Antibody Fv against an Aspergillus Inhibitor I9 domain: which mutations help?

The target is the Inhibitor I9 domain-containing protein from Aspergillus subgen. Circumdati; domains of this family are best known as inhibitors of subtilisin-like proteases. The binder is an antibody Fv, with heavy chain residues marked H: and light chain residues marked L:. Every structure and every verdict below is a computed prediction, and no experiment stands behind any of them. Numbering is sequential along each chain.

Target sequence: MPVIVYVADREMFRDDDSIFHEILASHGIQKGDYEVELYATFPMLIFDELSDDVISELETIEVVQIERVD

Starting binder sequence: VH: QVQLVQSGAEVKKPGASVKVSCRASGYTFNNAGISWVRQAPGQGLEWMGWILAFPGTTDYSQKLQGRVTMTTDTSTNTVYMELRTLQSDDTAVYYCARYQLEKKKKGTYVRKLVWGQGTTVTVSS VL: DVVMTQSPLSLPVTLGQPASISCRSSQSLLDSNGDTYLNWFQQGPGQSPRRLIYKVSNRDSGVPDRFSGSGSGTDFTLKISRVEAEDVGVYYCMQSTLDPPTFGGGTKVEIK

Backbone model:
Amino acid sequence: MPVIVYVADREMFRDDDSIFHEILASHGIQKGDYEVELYATFPMLIFDELSDDVISELETIEVVQIERVD
Amino acid sequence: QVQLVQSGAEVKKPGASVKVSCRASGYTFNNAGISWVRQAPGQGLEWMGWILAFPGTTDYSQKLQGRVTMTTDTSTNTVYMELRTLQSDDTAVYYCARYQLEKKKKGTYVRKLVWGQGTTVTVSS
Amino acid sequence: DVVMTQSPLSLPVTLGQPASISCRSSQSLLDSNGDTYLNWFQQGPGQSPRRLIYKVSNRDSGVPDRFSGSGSGTDFTLKISRVEAEDVGVYYCMQSTLDPPTFGGGTKVEIK
């Protein structure tokens, strides 16, 4: 199930050492494993699949919102 | 398919306000980002702002800051854009748009930007 | 704000022939991650805009492969390999690498 991850903080997205990237890295997710779409000022990361464990951890970040695509 | 249906045309006097609605159908309205763009007669497109439907985080063009407010009503799958203190140069067609990623078949996805039909706002004395 | 300059402003074309539209930005659109958020839109007469190309060279769903985008840095091009009657309209480039998102002034394509 595709998942769109919105990061409503560009600095958190750009900082490779942020908690956002730390969570992705802890699950083996690297740049290139997702696409980034930017048609507004906030990044959208597009995943073909994202496990519920990763989603739950990302949702602990206040500025992260997740849309599941049916 | 996702559709964005906007409210009807409006005629306003200088100094008034306008509130344009954009209702999503065909999908569950959730955390989607909605952009607003306007187009004055015979001119190009101008970005107005963006709203993340939940929790309602907004980002407005600096030109319009202080005059524009975008809000959502998740119970009706609707985003609103209100522009206050209207002047004649606010006469334009106002569009909402959202990103669409939709599964067609196993491993195949439709990727596009979906637009509302536009709302003409005319500001004249 | 990033100024997006398109040329030509008007492009009369012959059916079946190629067409090329240029877009230049006042600042580099390459971000720190190596991505470039340069988009192309098409707007037919009386219609809502339609995105054709995202991230320089990727076609949106349902966009015919006669449309292609290229470029880097500050210089970008949209090409139509064989113009068809339905390609008439105004074409806009748009950048979203830098805040705020900004559009070019448009290029009107018409059949001569």
């Amino acid at each position: 199930m595709p998942v769109i991850v919105y990061v409503a903080d560009r600095e958190m997205f750009r900082d490779d050492d942020s908690i956002f990237h730390e969570i992705l890295a802890s699950h083996g997710i690297q740049k290139g494993d997702y696409e980034v779409e930017l048609y507004a000022t906030f990044p959208m990361l597009i995943f073909d699949e994202l496990s519920d464990d990763v989603i739950s951890e990302l949702e602990t970040i206040e500025v992260v919102q997740i849309e599941r695509v049916d | 398919q996702v559709q964005l249906v906007q409210s009807g045309a409006e005629v306003k006097k200088p100094g008034a306000s306008v509130k344009v609605s954009c209702r999503a159908s065909g999908y569950t309205f959730n955390n989607a980002g909605i952009s607003w763009v306007r187009q004055a007669p015979g001119q190009g497109l101008e970005w107005m702002g963006w709203i993340l439907a939940f929790p309602g985080t907004t980002d407005y063009s600096q030109k319009l800051q202080g005059r524009v407010t975008m809000t959502t009503d998740t119970s009706t799958n609707t985003v609103y854009m209100e522009l206050r203190t209207l002047q004649s140069d606010d006469t334009a067609v106002y569009y909402c748009a959202r990103y669409q990623l939709e599964k067609k078949k196993k491993g195949t996805y439709v990727r596009k930007l979906v637009w509302g039909q536009g709302t003409t706002v005319t500001v004249s004395s | 704000d990033v100024v997006m300059t398109q040329s030509p402003l008007s492009l009369p074309v012959t059916l079946g022939q190629p067409a090329s539209i240029s877009c230049r930005s006042s600042q580099s659109l390459l971000d720190s991650n190596g991505d470039t958020y340069l988009n192309w839109f098409q707007q037919g007469p009386g219609q809502s805009p339609r995105r054709l190309i995202y991230k320089v060279s990727n076609r949106d769903s349902g966009v015919p492969d006669r449309f292609s985008g290229s470029g880097s840095g500050t210089d970008f091009t949209l090409k139509i390999s064989r113009v068809e009657a339905e390609d008439v309209g105004v074409y806009y480039c748009m950048q979203s690498t830098l805040d705020p998102p900004t559009f070019g002034g448009g290029t009107k394509v018409e059949i001569k």

The starting design covers one face of the target's sheet. In the model, the heavy chain takes the strand residues Ile4, Tyr6, Tyr39, Phe42, Met44, Ile46, Gln65 and Glu67. H:Tyr99, in CDR-H3, packs among several of these, while H:Arg98 pairs with Glu67 and H:Arg111 with Glu35. The light chain takes the strand from Glu35 to Leu38, plus Arg10 on a helix and Lys31 in a loop. The site is therefore a greasy, aromatic middle with charges around it. Each trial below changes the running best, which at first is the starting design.

1. Choose one label for H:W50L + H:L52I + H:P55Q + H:Y109K: beneficial, detrimental or neutral. In CDR-H2, Trp50 packs on the target's Tyr6, Ala40 and Phe42, Leu52 packs on Tyr6 and Gln65, and Pro55 only grazes Gln65. In CDR-H3, Tyr109 packs on Pro2. Neutral: predicted binding is about the same, and the running best stays as it was. Leu50 still packs on Tyr39, Ala40 and Phe42, and Ile52 on Phe42, but Lys109 finds no lasting partner. The two CDR-H2 swaps keep nonpolar side chains against a nonpolar patch, which may be why so little changes.

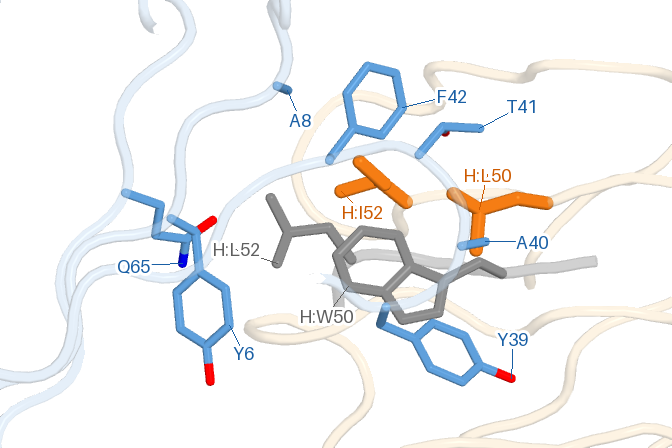
Close-up of H:W50L and H:L52I, with old side chains in gray, new ones in orange and target residues Tyr6, Ala8, Tyr39, Ala40, Thr41, Phe42 and Gln65 in blue. The close-ups each come from a single predicted structure, whose polar contacts are dashed; the text goes by what most predictions agree on, which may be fewer bonds.

2. Give me a call on H:R98E + L:Y37L: keep, cut or indifferent? Arg98, in CDR-H3, forms a salt bridge with the target's Glu67. Tyr37, in CDR-L1, packs on Val36 and Leu38. Cut; binding is predicted to worsen. Glu98 holds no steady contact, and Leu37 keeps only Leu38. A negative side chain facing Glu67 would be expected to repel it, though the pair of mutations can't be separated here.

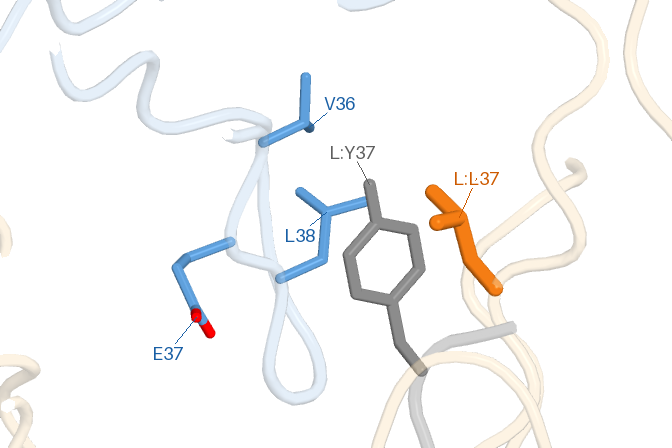
Close-up of L:Y37L with target residues Val36, Glu37 and Leu38.

3. Does H:A32G + H:G33P do anything to binding at all? Both positions are in CDR-H1. Ala32 lies at the edge of Tyr6 and Glu67, and Gly33 offers only a hydrogen bond from its backbone to Tyr39. Yes, the prediction is that it strengthens it, and both mutations are carried forward. Pro33 now packs on Tyr6, Tyr39 and Phe42, while Gly32 still does little. A likely reason is that proline gives the aromatic patch a nonpolar surface where glycine has no side chain.

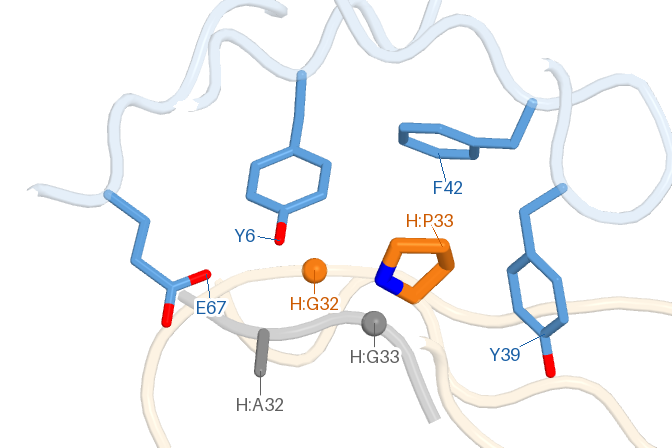
Close-up of H:G33P and H:A32G with target residues Tyr6, Tyr39, Phe42 and Glu67.

4. Choose one label for H:P33T: beneficial, detrimental or neutral. Pro33 is the new CDR-H1 residue packed on Tyr6, Tyr39 and Phe42. Detrimental, by the prediction, so Pro33 stays. Thr33 packs on Tyr6 alone. Threonine's polar hydroxyl probably suits this aromatic patch less well than proline.

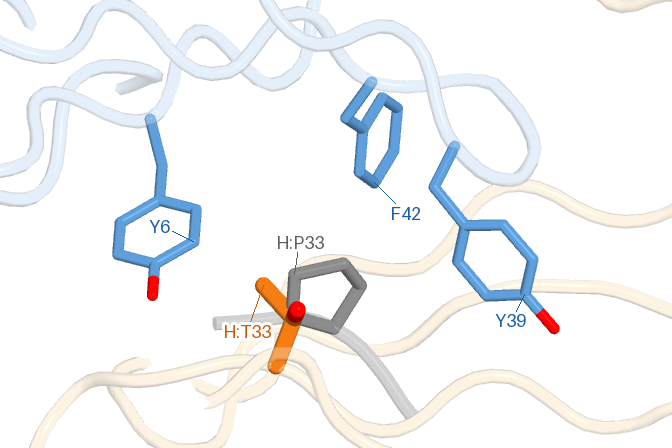
Close-up of H:P33T with target residues Tyr6, Tyr39 and Phe42.

5. Give me a call on H:G32H + L:Y54A + L:L98E + L:P101E: keep, cut or indifferent? Gly32 makes only slight contact with Tyr6 and Gln65. L:Tyr54, in the framework, grazes Glu35 and Glu37. In CDR-L3, Leu98 grazes Thr41 and Pro101 packs on Ala40 and Thr41. Cut; binding is predicted to be much worse, and none of the four is kept. His32 does gain contacts with Tyr6 and Glu67, but Ala54 and Glu98 do little and Glu101 keeps only Ala40. Elsewhere, H:Asp59 loses its salt bridge with Arg10. Which mutation does the most harm can't be told from this set.

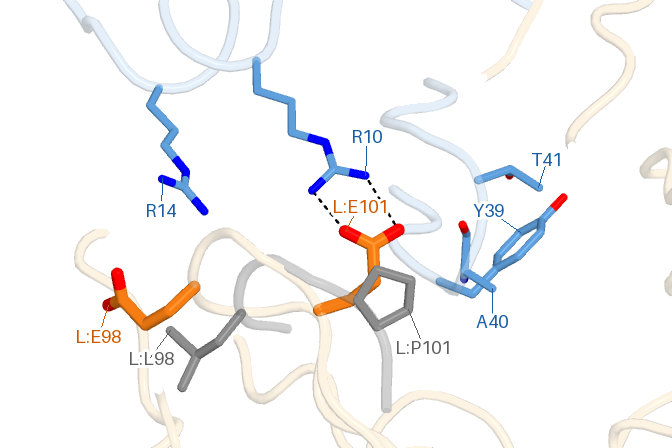
Close-up of L:P101E and L:L98E with target residues Arg10, Arg14, Tyr39, Ala40 and Thr41.

6. Does L:Y37K + L:K55Q do anything to binding at all? Tyr37 packs on Val36, Glu37 and Leu38 and hydrogen-bonds to the backbone of Val36. Lys55, in CDR-L2, makes a salt bridge with Glu35 and also hydrogen-bonds to the backbone of Val36. Yes, it is predicted to weaken it greatly, and the running best is unchanged. Lys37 keeps the hydrogen bond but packs only on Glu37, and Gln55 keeps just a hydrogen bond to Glu35. The likely cost is an aromatic ring lost at one position and a positive charge at the other.

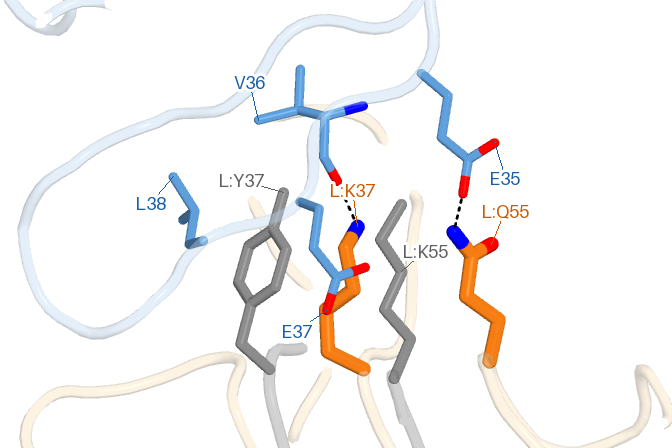
Close-up of L:Y37K and L:K55Q with target residues Glu35, Val36, Glu37 and Leu38.

7. Choose one label for H:G32A + H:P33G + H:Y99R + H:R111K: beneficial, detrimental or neutral. Gly32 adds little and Pro33 packs on the aromatic patch. Tyr99 packs on Glu37, Tyr39 and Met44 and hydrogen-bonds to Glu37, while Arg111 makes salt bridges with Glu35 and Glu37. Detrimental, and by a wide predicted margin; all four are dropped. The model no longer settles on a trustworthy placement of the binder, so there are no new contacts to interpret. Losing the packing of both Pro33 and Tyr99 may contribute.

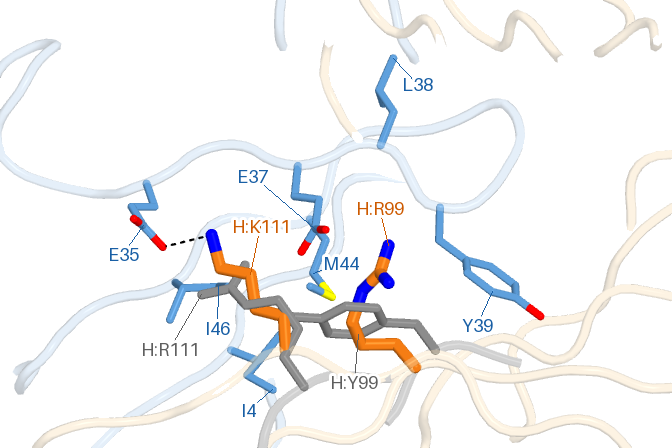
Close-up of H:Y99R and H:R111K with target residues Ile4, Glu35, Glu37, Leu38, Tyr39, Met44 and Ile46.

8. Give me a call on H:N31P + H:G32S + H:P33G + L:P101L: keep, cut or indifferent? Asn31, in CDR-H1, packs on Glu67. Gly32 is marginal, Pro33 packs on Tyr6, Tyr39 and Phe42, and L:Pro101 packs on Ala40 and Thr41. Cut; the prediction is weaker binding. Pro31 packs more widely, on Gln65, Ile66 and Glu67, but Gly33 is back to a backbone hydrogen bond with Tyr39, and Leu101 keeps only Ala40. The loss of proline's nonpolar surface at 33 is a plausible part of the cost.

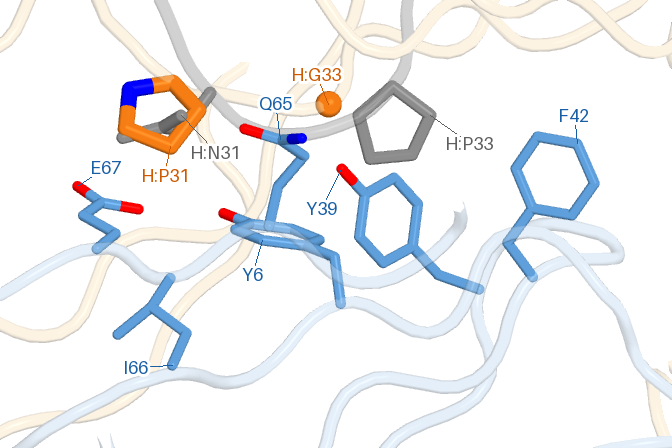
Close-up of H:N31P and H:P33G with target residues Tyr6, Tyr39, Phe42, Gln65, Ile66 and Glu67.

9. Does H:L52F do anything to binding at all? Leu52, in CDR-H2, packs on Phe42 and Gln65. Yes, it is predicted to weaken it, so Leu52 remains. Phe52 keeps both contacts and adds Tyr6, yet H:Asp59 loses its salt bridge with Arg10 and H:Arg98 its backbone hydrogen bond to Tyr39. The larger ring may fit only by disturbing its neighbors.

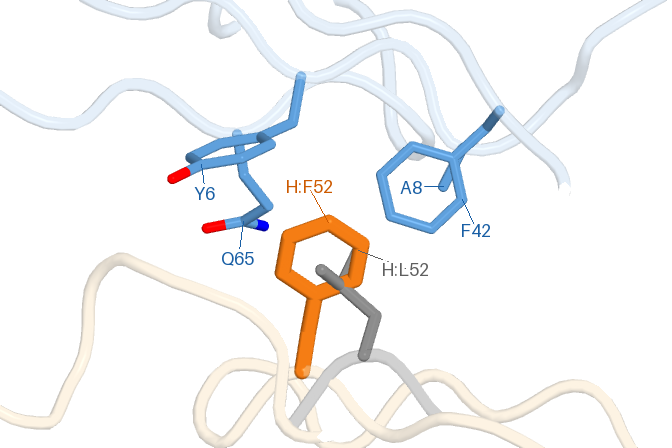
Close-up of H:L52F with target residues Tyr6, Ala8, Phe42 and Gln65.

10. Choose one label for H:P33G + H:L52E + H:R111K + L:N33Q: beneficial, detrimental or neutral. Pro33 and Leu52 pack on the nonpolar patch, Arg111 pairs with Glu35 and Glu37, and L:Asn33, in CDR-L1, packs on and hydrogen-bonds to Lys31. Detrimental, the prediction says, and nothing is kept. Gly33 has no steady contact, Glu52 only skims the surface, and Lys111 pairs with Glu35 alone. Gln33 does reach Phe13 and Asp16. A charged glutamate is a poor match for Leu52's nonpolar surroundings, but the four changes can't be weighed separately.

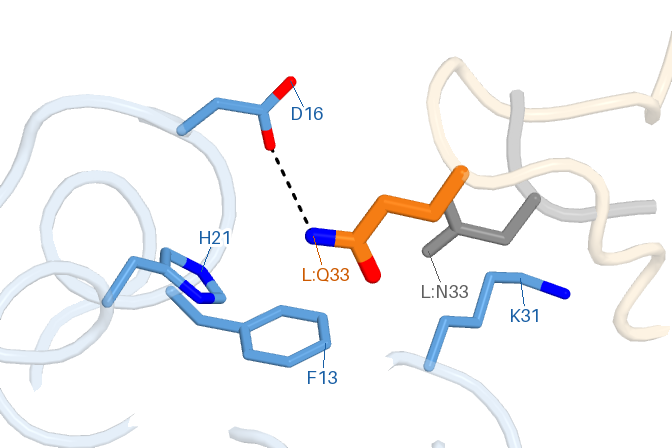
Close-up of L:N33Q with target residues Phe13, Asp16, His21 and Lys31.

11. Give me a call on H:Y99N: keep, cut or indifferent? Tyr99 packs on Glu37, Tyr39 and Met44 and hydrogen-bonds to Glu37. Cut; binding is predicted to worsen. Asn99 packs on Met44 only. Asparagine is smaller and has no aromatic ring, which probably explains the lost packing.

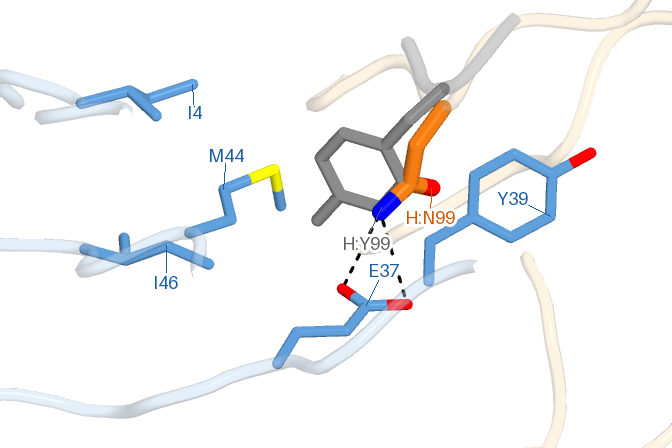
Close-up of H:Y99N with target residues Ile4, Glu37, Tyr39, Met44 and Ile46.

12. Does H:T57I do anything to binding at all? Thr57, in CDR-H2, just brushes Ala8. Yes, it is predicted to strengthen it, and Ile57 joins the running best. Ile57 packs on Ala8 and Val63. The likely reason is simple: a larger, fully nonpolar side chain meets two nonpolar target residues.

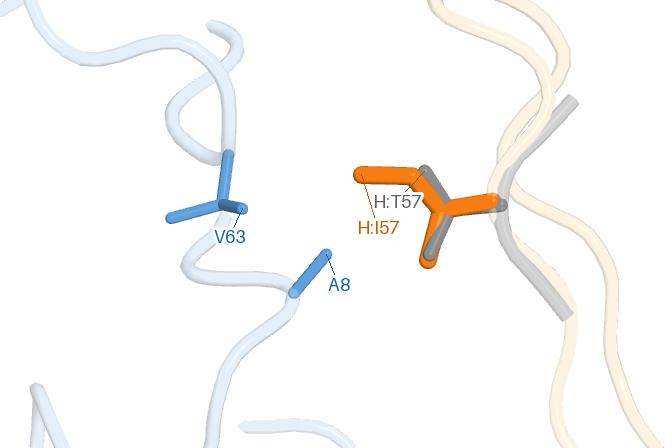
Close-up of H:T57I with target residues Ala8 and Val63.

13. Choose one label for H:R98H: beneficial, detrimental or neutral. Arg98 makes a salt bridge with Glu67, and its backbone hydrogen-bonds to Tyr39. Detrimental, as predicted binding goes, so Arg98 stays. His98 has only a faint contact with Tyr39. Histidine is shorter and often uncharged, so it is a weaker partner for Glu67.

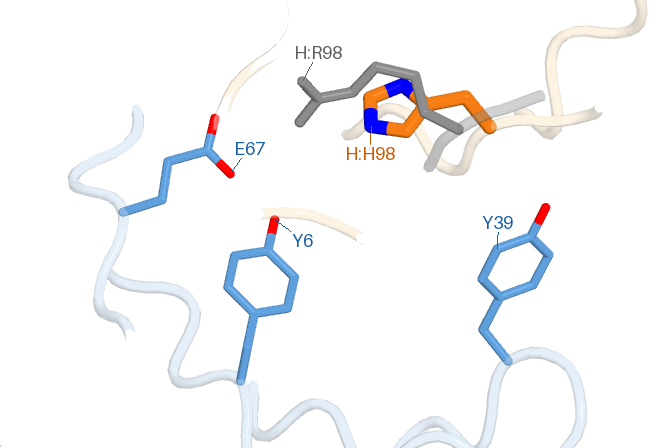
Close-up of H:R98H with target residues Tyr6, Tyr39 and Glu67.

14. Give me a call on H:Y109K + L:N33D + L:Y37F + L:D99E: keep, cut or indifferent? H:Tyr109 packs on Pro2 and Val69. L:Asn33 hydrogen-bonds to Lys31, and L:Tyr37 packs on Val36, Glu37 and Leu38 with a hydrogen bond to the backbone of Val36. L:Asp99, in CDR-L3, pairs with Arg10 and also contacts Thr41. Keep; binding is predicted to improve, and all four are carried forward. Lys109 makes a salt bridge with Asp48, Asp33 makes one with Lys31, and Glu99 keeps the one with Arg10. Phe37 retains all the packing without the hydrogen bond. Better-matched charges are a reasonable explanation, but no single mutation can claim the gain.

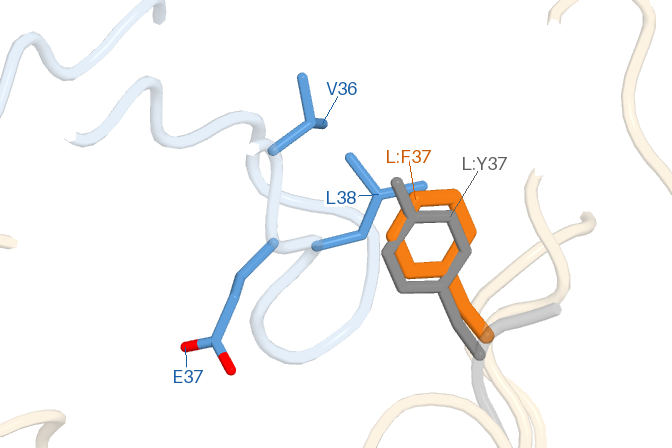
Close-up of L:Y37F with target residues Val36, Glu37 and Leu38.

15. Does L:S96N do anything to binding at all? Ser96, in CDR-L3, packs on Leu38 and hydrogen-bonds to the backbone of Ala40 and Thr41. Yes, the prediction is that it weakens it, and Ser96 stays. Asn96 still packs on Leu38 and hydrogen-bonds to the backbone of Leu38 and Ala40, and its own backbone reaches Arg10. These local contacts don't explain the drop. Some heavy chain contacts are lost, including Ile57 with Ala8, and the bulkier side chain may be responsible.

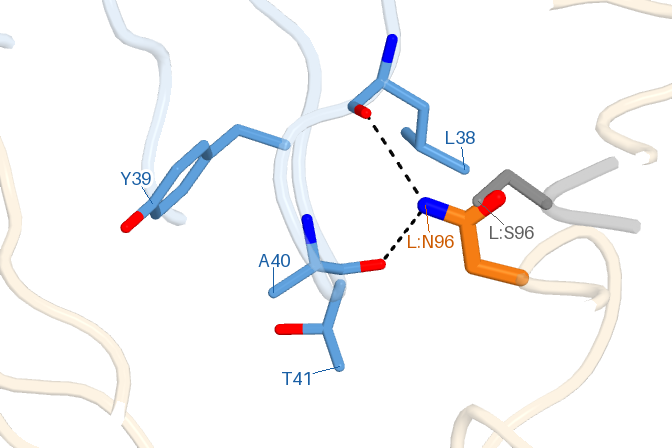
Close-up of L:S96N with target residues Leu38, Tyr39, Ala40 and Thr41.

16. Choose one label for H:L52F + H:K103R: beneficial, detrimental or neutral. Leu52 packs on Phe42 and Gln65, now beside Ile57, and Lys103, in CDR-H3, packs on Pro2. Detrimental, according to the prediction, and neither is kept. Phe52 adds Tyr6 and Ala8, while Arg103 still packs on Pro2. Ile57, however, loses Ala8, so the larger Phe52 may be taking its neighbor's place.

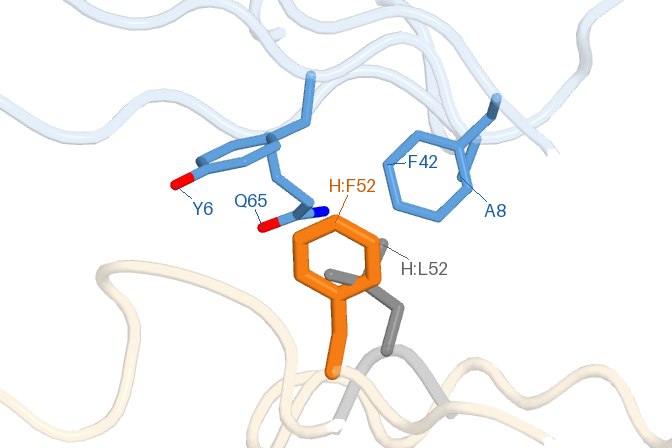
Close-up of H:L52F, from the trial that pairs it with H:K103R, with target residues Tyr6, Ala8, Phe42 and Gln65.

17. Give me a call on H:L52F, this time alone beside Ile57: keep, cut or indifferent? Leu52 has the same contacts with Phe42 and Gln65 as before. Cut; binding is predicted to worsen, and Leu52 stays. Phe52 again adds Tyr6 and Ala8, but Ile57 now loses both Ala8 and Val63. Arginine at H:103 is therefore not needed for the drop, and crowding by the larger ring remains the likely reason.

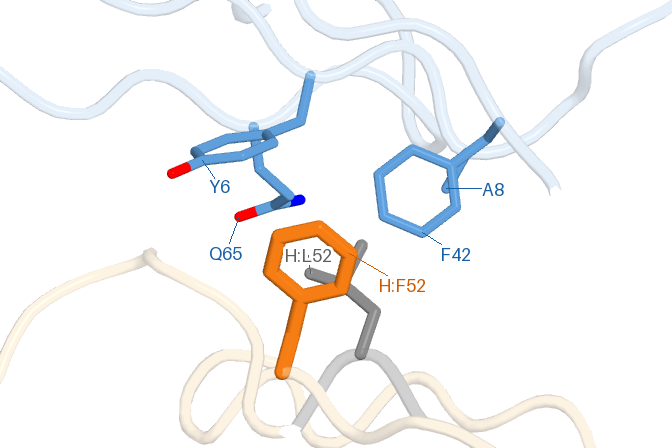
Close-up of H:L52F as a single mutation beside Ile57, with target residues Tyr6, Ala8, Phe42 and Gln65.

The overall best is the design from trial 14, predicted to be far better than the start. It carries H:A32G + H:G33P + H:T57I + H:Y109K + L:N33D + L:Y37F + L:D99E.

Final binder sequence: VH: QVQLVQSGAEVKKPGASVKVSCRASGYTFNNGPISWVRQAPGQGLEWMGWILAFPGITDYSQKLQGRVTMTTDTSTNTVYMELRTLQSDDTAVYYCARYQLEKKKKGTKVRKLVWGQGTTVTVSS VL: DVVMTQSPLSLPVTLGQPASISCRSSQSLLDSDGDTFLNWFQQGPGQSPRRLIYKVSNRDSGVPDRFSGSGSGTDFTLKISRVEAEDVGVYYCMQSTLEPPTFGGGTKVEIK

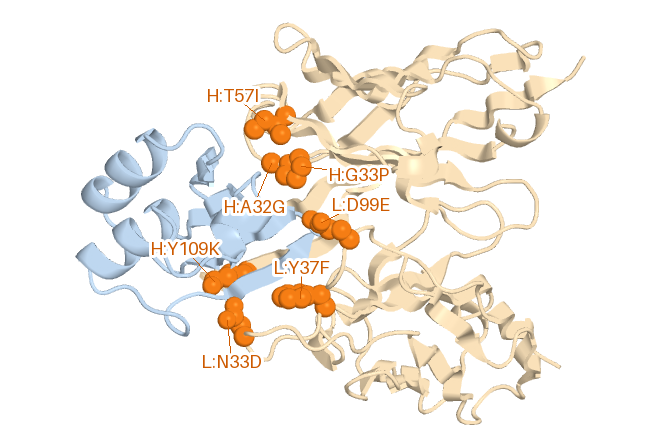
The whole final complex, with the target in pale blue, the binder in pale orange and the side chains that differ from the start shown as orange spheres.

What does this target want from a binder? The predictions favor nonpolar side chains of the right size over its middle. At H:33, proline against Tyr6, Tyr39 and Phe42 beats threonine, and glycine appears only in sets that rank lower. At H:57, isoleucine suits Ala8 and Val63. At H:52, leucine is preferred to phenylalanine, which ranks lower each time despite its extra contacts; a bigger side chain is not automatically a better one. H:99 favors tyrosine over asparagine.

Around that middle, the predictions favor opposite charges. Arginine at H:98 suits Glu67, and histidine there is worse on its own. Arginine at H:111 faces Glu35 and Glu37, although lysine was tried there only alongside other changes. Acidic residues at L:33 and L:99 match Lys31 and Arg10, and lysine at H:109 can reach Asp48. That lysine found no partner in trial 1, so its value seems to depend on its surroundings, and these three came as part of one set.

On the light chain, an aromatic residue at L:37 looks right for Val36 and Leu38, since the sets with leucine or lysine rank lower. Serine at L:96 is best left alone. Avoid acidic side chains facing Glu67, polar or charged ones over the aromatic patch, and extra bulk at H:52.